# A nanobody interface on TsaE

Target, the tRNA threonylcarbamoyladenosine biosynthesis protein TsaE from Rosistilla: MHNHQLCRMSIHSLDDTDRLGRMLAQRLPDRATIGLVGTLGAGKTRLVQSVAAAIGVPEGTATSPTFTLIQPYHAANKKIYHVDAYRVNDLDEFLELGIEELMEEPGAWVFVEWGDRVADVFPDETLWLRIEVASPTQREVTFFGDPAVWESLFFNSL

Starting nanobody: EVQLVESGGGLVQPGGSLRLSCAASDYIKKVFAVGWYRQAPGKGREFVAAIFDDGLTFYADSVKGRFTISRDNSKNTVYLQMNSLRAEDTAVYYCAALDTYENQKSYWGQGTQVTVSS

A model of the two together, with the target as the first chain:
């Protein structure tokens, strides 16, 4: 897990989570791996749902993959692999699911809930979002990653 | 094409305040995001803050709580209110805009100097 902090934002409502999802859908590169870190109920699944909705995945399709481990979603020539590492106890079994191949697939976004549990398999280019509960209705999201990769998250270089 | 003009920089004492303005030549709703970067002597360009067309705001950790980004669509202008300024905030501040029309095109202003010194 990268320790370089890129930026922070506050979430005050589910509308803010949806806005973050839309921003990510607009700004993520063609291929990306995103690690989501936070306690149960922090909003990790909702964020993935918001990104999926932003690219046109039908409402209600994106659900927590806790028991299925990996769920694919498709829309607009984009693929989302929604992964939940909460139940992972054996890293080798996790790798046998083919996660590394999904992370290399052109046009794919791989979102890994509880990604810190399997951080060793992530590429150095991974974007990490740590979601901290500040109150029942408020979250703080901190972005971490290699600044050489993510300096263009908000604006393209000249 | 969007043209950006920064203003409001200057010399200020530690603990002081400044408000930077970024005026866009075209109607600001044509842009997806407006933000501020800064570059101190001998350093790379550093993200400061951004505001998106739906009101979502992001801040570098070093400025969160001290700086506030806002926009006034009636004046086609984005502001950066900088409070509790420190010597480490000394830099050239650049306004940037991301065009939602093309999604790949960013526009940059010429920069405005902020100097925090006794």
């Amino acid at each position: 897990m990268h320790n370089h902090q890129l930026c922070r934002m506050s979430i005050h409502s589910l509308d803010d989570t949806d806005r973050l999802g839309r921003m990510l859908a607009q700004r993520l590169p063609d291929r990306a791996t995103i690690g989501l870190v936070g306690t149960l109920g922090a909003g990790k699944t909702r964020l993935v749902q918001s990104v999926a909705a932003a690219i046109g995945v039908p409402e209600g399709t994106a659900t927590s993959p806790t028991f299925t481990l990996i769920q694919p979603y498709h829309a607009a020539n984009k693929k989302i692999y929604h992964v939940d590492a909460y139940r992972v106890n054996d890293l080798d079994e996790f790798l046998e699911l083919g996660i590394e191949e999904l992370m290399e697939e052109p046009g794919a976004w791989v979102f890994v809930e509880w990604g810190d549990r399997v951080a060793d398999v992530f590429p150095d280019e991974t974007l990490w979002l740590r979601i901290e509960v500040a109150s029942p209705t408020q979250r703080e999201v901190t972005f971490f990653g290699d600044p050489a990769v993510w300096e263009s998250l908000f604006f393209n270089s000249l | 094409e969007v043209q950006l003009v920064e203003s409001g920089g200057g010399l200020v004492q530690p603990g002081g305040s400044l408000r930077l303005s970024c005026a866009a030549s075209d109607y600001i709703k044509k842009v997806f995001a407006v933000g501020w970067y800064r570059q101190a002597p001998g350093k790379g360009r550093e993200f400061v803050a951004a505001i998106f067309d739906d009101g979502l705001t992001f801040y570098a950790d070093s400025v969160k709580g001290r700086f506030t980004i806002s926009r006034d669509n009636s004046k086609n202008t984005v502001y950066l209110q900088m409070n509790s300024l420190r010597a480490e905030d000394t830099a050239v501040y650049y306004c940037a805009a991301l065009d939602t029309y093309e999604n790949q095109k960013s526009y940059w202003g010429q920069g405005t100097q902020v100097t925090v010194s006794s």

The site spans the target's strand from C7 to S10, a helix carrying R19, L20, R22, M23, Q26 and R27, and a C-terminal loop containing F154, F155 and N156. The binder's CDR2 lies against the strand and helix, while CDR1, CDR3 and part of the framework meet the loop. Both chains are numbered sequentially, without an antibody numbering scheme. All structures and binding effects here are computed predictions, not measurements.

## CDR1, CDR3 and the target's C-terminal loop

The first variant pairs I28L with V34N in CDR1 and ranks better than the start. Position 28 has no stable target contact with either side chain, and position 34 only grazes the target's F155 before and after. The binder's A50 gains packing against F154, but this hardly explains the result, and neither substitution can be credited alone. Both are carried forward.

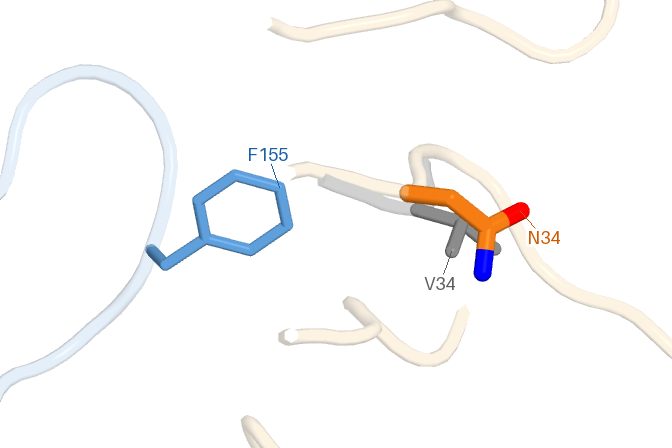
V34N beside the target's F155, with the old side chain gray, the new one orange and target residues blue. Only one of the repeated predictions is pictured each time, with dashes for its possible hydrogen bonds; the description keeps to bonds found in a majority of the models.

Q104E and S106T, made together in CDR3, rank far worse than the running best. Beforehand, Q104 brushes the target's N156, while S106 packs against that residue and hydrogen-bonds to its backbone. The variant, which adds a negative charge and a methyl group, has no reliable modelled pose, so contacts cannot assign the blame. The pair is dropped.

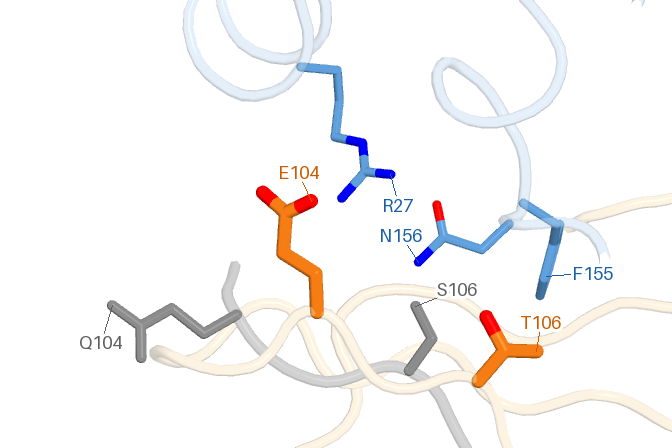
Q104E and S106T with the target's R27, F155 and N156.

G35R, in CDR1, is expected to hurt greatly. The glycine lies just within reach of the target's F155, and with arginine the binder cannot be placed with confidence. A long, charged side chain probably has no room beside that ring. Glycine stays.

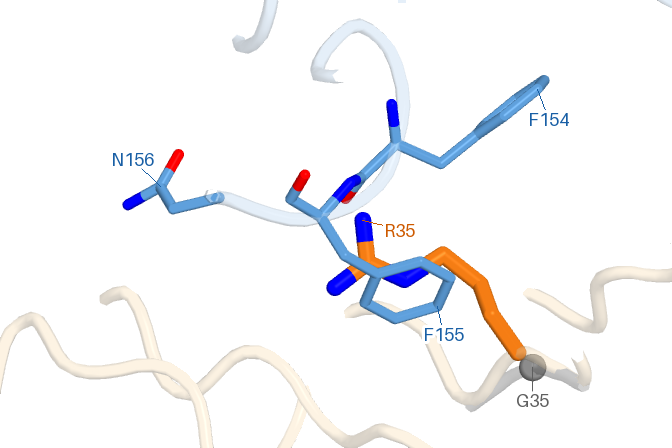
G35R laid onto the earlier design's pose, with the target's F154, F155 and N156.

S106T alone ranks far better and joins the running best. Threonine preserves serine's packing on the target's N156 and the hydrogen bond to its backbone, then adds a hydrogen bond to the N156 side chain and packing on F155. Its methyl group plausibly meets the ring while steadying the hydroxyl. This points to Q104E, alone or in combination, as the trouble in the earlier pair.

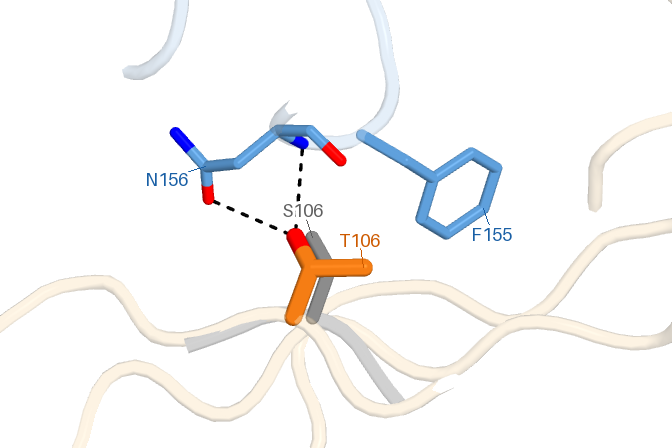
S106T with the target's F155 and N156.

## CDR2, CDR1 and the hydrophobic patch

Combining A50G and Y59W in CDR2 gives a far worse ranking. Glycine gives up alanine's packing on the target's F155. Tryptophan keeps the backbone-to-backbone hydrogen bond with the target's R8 and adds packing along R8, M9 and S10. Other contacts form too, including a salt bridge from the binder's D54 to R19, but its F47 loses F154, and its L56 and F58 lose L20. Gains at the edge seem not to repay a loosened center, though the substitutions' effects cannot be separated. Neither is kept.

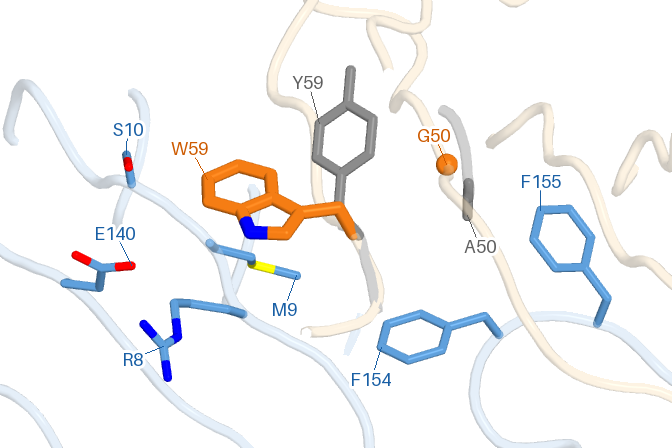
Y59W and A50G with the target's R8, M9, S10, E140, F154 and F155.

A33M, in CDR1, also ranks far worse. Alanine rests on the target's F155, whereas methionine reaches M23 and F154 as well. Despite some gains elsewhere, the binder's F52 loses F154, and L56 and F58 again part from the target's L20. The longer side chain may act as a wedge, making its own contacts at its neighbors' expense. Alanine remains.

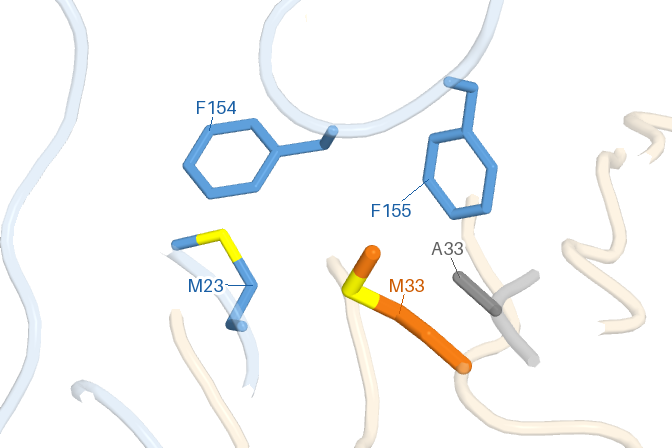
A33M with the target's M23, F154 and F155.

A large drop in rank follows F58W in CDR2. Phenylalanine sits in a hydrophobic pocket formed by the target's M9, L20, M23, F143 and F154, and tryptophan yields no dependable pose. The pocket likely fits a phenyl ring too closely to accept the wider indole, so F58 is retained.

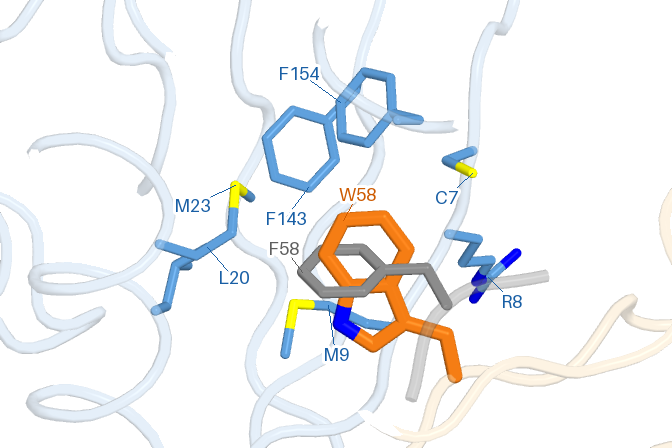
F58W with the target's C7, R8, M9, L20, M23, F143 and F154.

Nearby, L56F is expected to hurt badly. Leucine fits against the target's M9, R19 and L20, where strand meets helix, but the phenylalanine variant has no trustworthy placement. Both residues are hydrophobic, which suggests that the larger, flat ring is the wrong shape. Leucine stays.

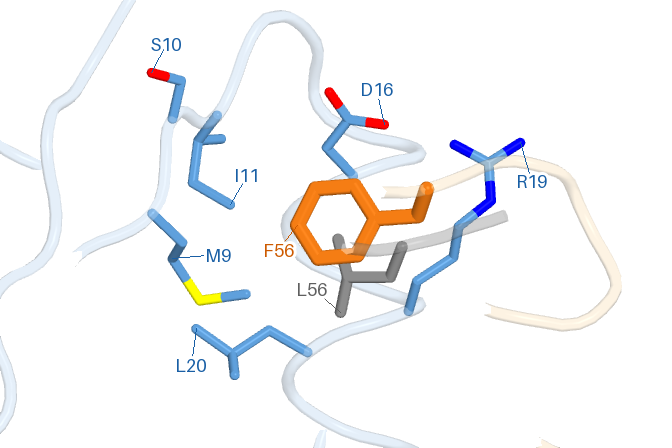
L56F with the target's M9, S10, I11, D16, R19 and L20.

F52T, also in CDR2, is expected to help. Phenylalanine packs against the target's M23 and F154, and threonine keeps only M23. Around it, the binder's F32 gains M23, L56 gains D16 and F58 gains C7, although K64 loses its hydrogen bond to the target's S10. Removing bulk may let these neighbors settle closer. T52 enters the running best.

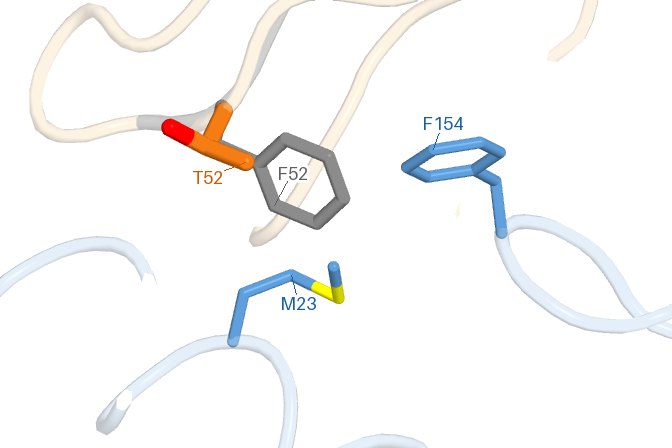
F52T with the target's M23 and F154.

## Around the target's arginines and loop

L98W, in CDR3, ranks far below the running best. Leucine packs against the target's R27 and F155, while tryptophan leaves the pose uncertain. Although an indole can stack on arginine or phenylalanine, this space is probably too tight for one. The substitution is discarded.

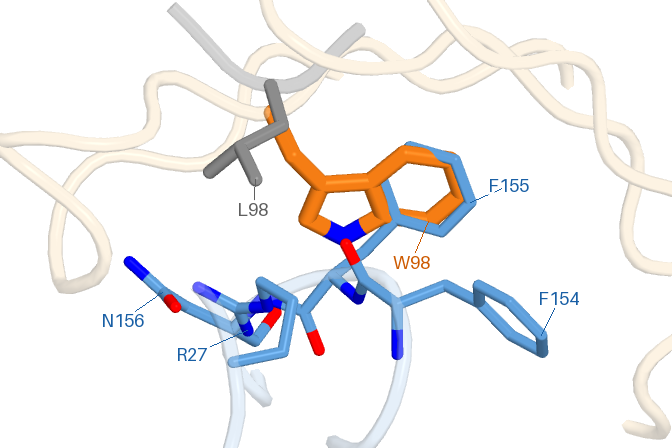
L98W laid onto the earlier design's pose, with the target's R27, F154, F155 and N156.

With D54K in CDR2, the design ranks far worse. Aspartate forms a salt bridge with the target's R22, packs on R19 and hydrogen-bonds to R19 through its own backbone. No convincing pose emerges with lysine, presumably because it removes the bridge and brings positive charge toward the arginines. D54 stays.

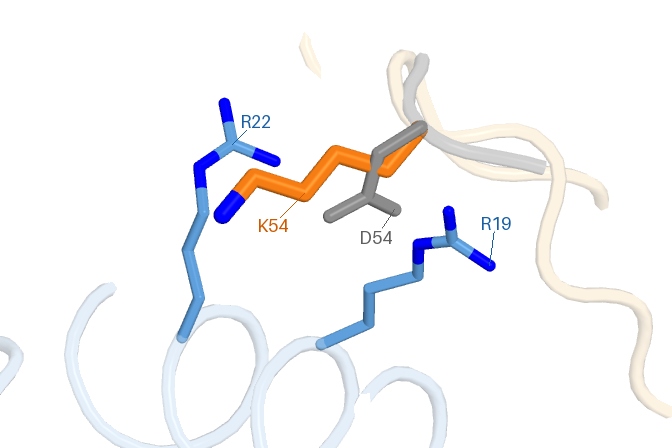
D54K laid onto the earlier design's pose, with the target's R19 and R22.

K105R, in CDR3, leaves the ranking essentially unchanged. Lysine and arginine both merely skim the target's N156, so exchanging these long, positive side chains appears to matter little. The running best keeps lysine.

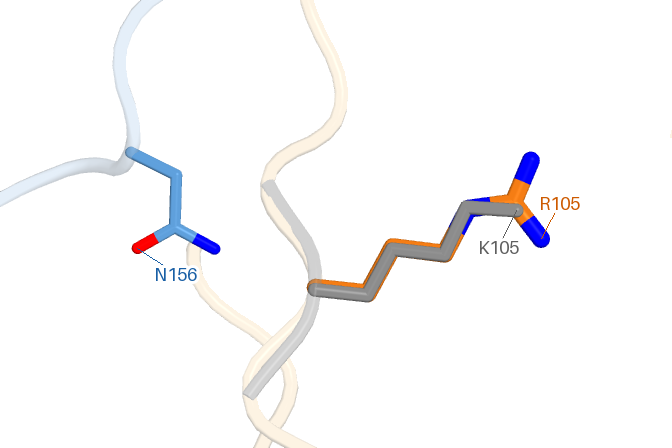
K105R with the target's N156.

G35R, now tried with T52 and T106 in place, again ranks far worse. Glycine still sits at the fringe of the target's F155, and arginine still gives no reliable pose. The intervening substitutions apparently open no room for it, and glycine remains.

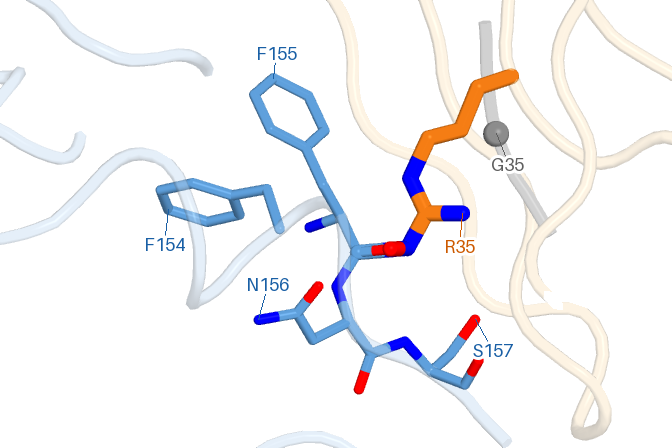
G35R with the target's F154, F155, N156 and S157.

D54N is expected to hurt severely. Asparagine is close to aspartate in shape but neutral, and it holds none of the contacts with the target's R19 and R22. The binder's F32 and D53 also lose R22, and its Q104 loses a hydrogen bond to the backbone of Q26. Together with D54K, this suggests that the negative charge itself is needed, so aspartate is kept.

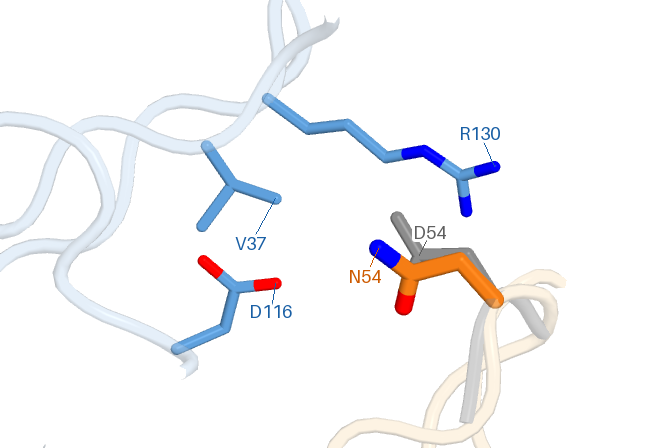
D54N, with the earlier binder laid onto the new pose and the target's V37, D116 and R130 drawn.

D53L, next door in CDR2, ranks far worse. Aspartate forms its own salt bridge with the target's R22, while leucine finds no lasting contact. The binder's F32 shifts from R22 to R27, and K64 regains S10, but Y37 and Q104 lose hydrogen bonds to the backbones of the target's E151 and Q26. Charge pairing here probably helps position the wider interface. D53 stays.

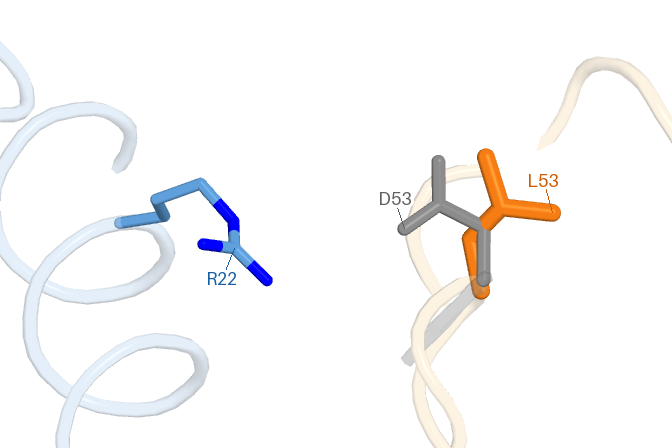
D53L with the target's R22.

## What the target wants

The best design overall carries I28L, V34N, F52T and S106T. It ranks far better than the start, with a confidently predicted interface.

Its sequence: EVQLVESGGGLVQPGGSLRLSCAASDYLKKVFANGWYRQAPGKGREFVAAITDDGLTFYADSVKGRFTISRDNSKNTVYLQMNSLRAEDTAVYYCAALDTYENQKTYWGQGTQVTVSS

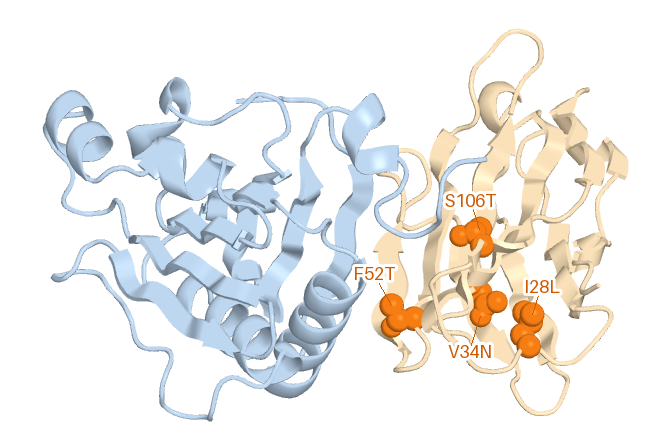
The final complex, with the target pale blue, the binder pale orange and the side chains that differ from the start as orange spheres.

The predictions favor a closely fitted hydrophobic center. The binder's F58 fills the pocket around the target's L20, M23 and F154, with L56 beside it and L98 against R27 and F155. Small residues suit binder positions 33 and 35, and threonine ranks above phenylalanine at 52. Alanine at 50 is worth retaining, although it is changed only as part of a pair.

At the rim, the predictions favor aspartates at binder positions 53 and 54, facing the target's R22, and threonine at 106, which combines hydrogen bonding to N156 with packing on F155. The binder's Q104 hydrogen-bonds to Q26 and R27 in the final model, making glutamate a suspect replacement. Its Y59 backbone and D61 side chain hold the target's R8, while position 105 tolerates lysine or arginine.

The predictions argue against added bulk at binder positions 33, 35, 56, 58 and 98, and against removing either negative charge near the target's R22. Extra contacts from a larger side chain are a poor guide when its neighbors lose their packing on the target's L20 and F154.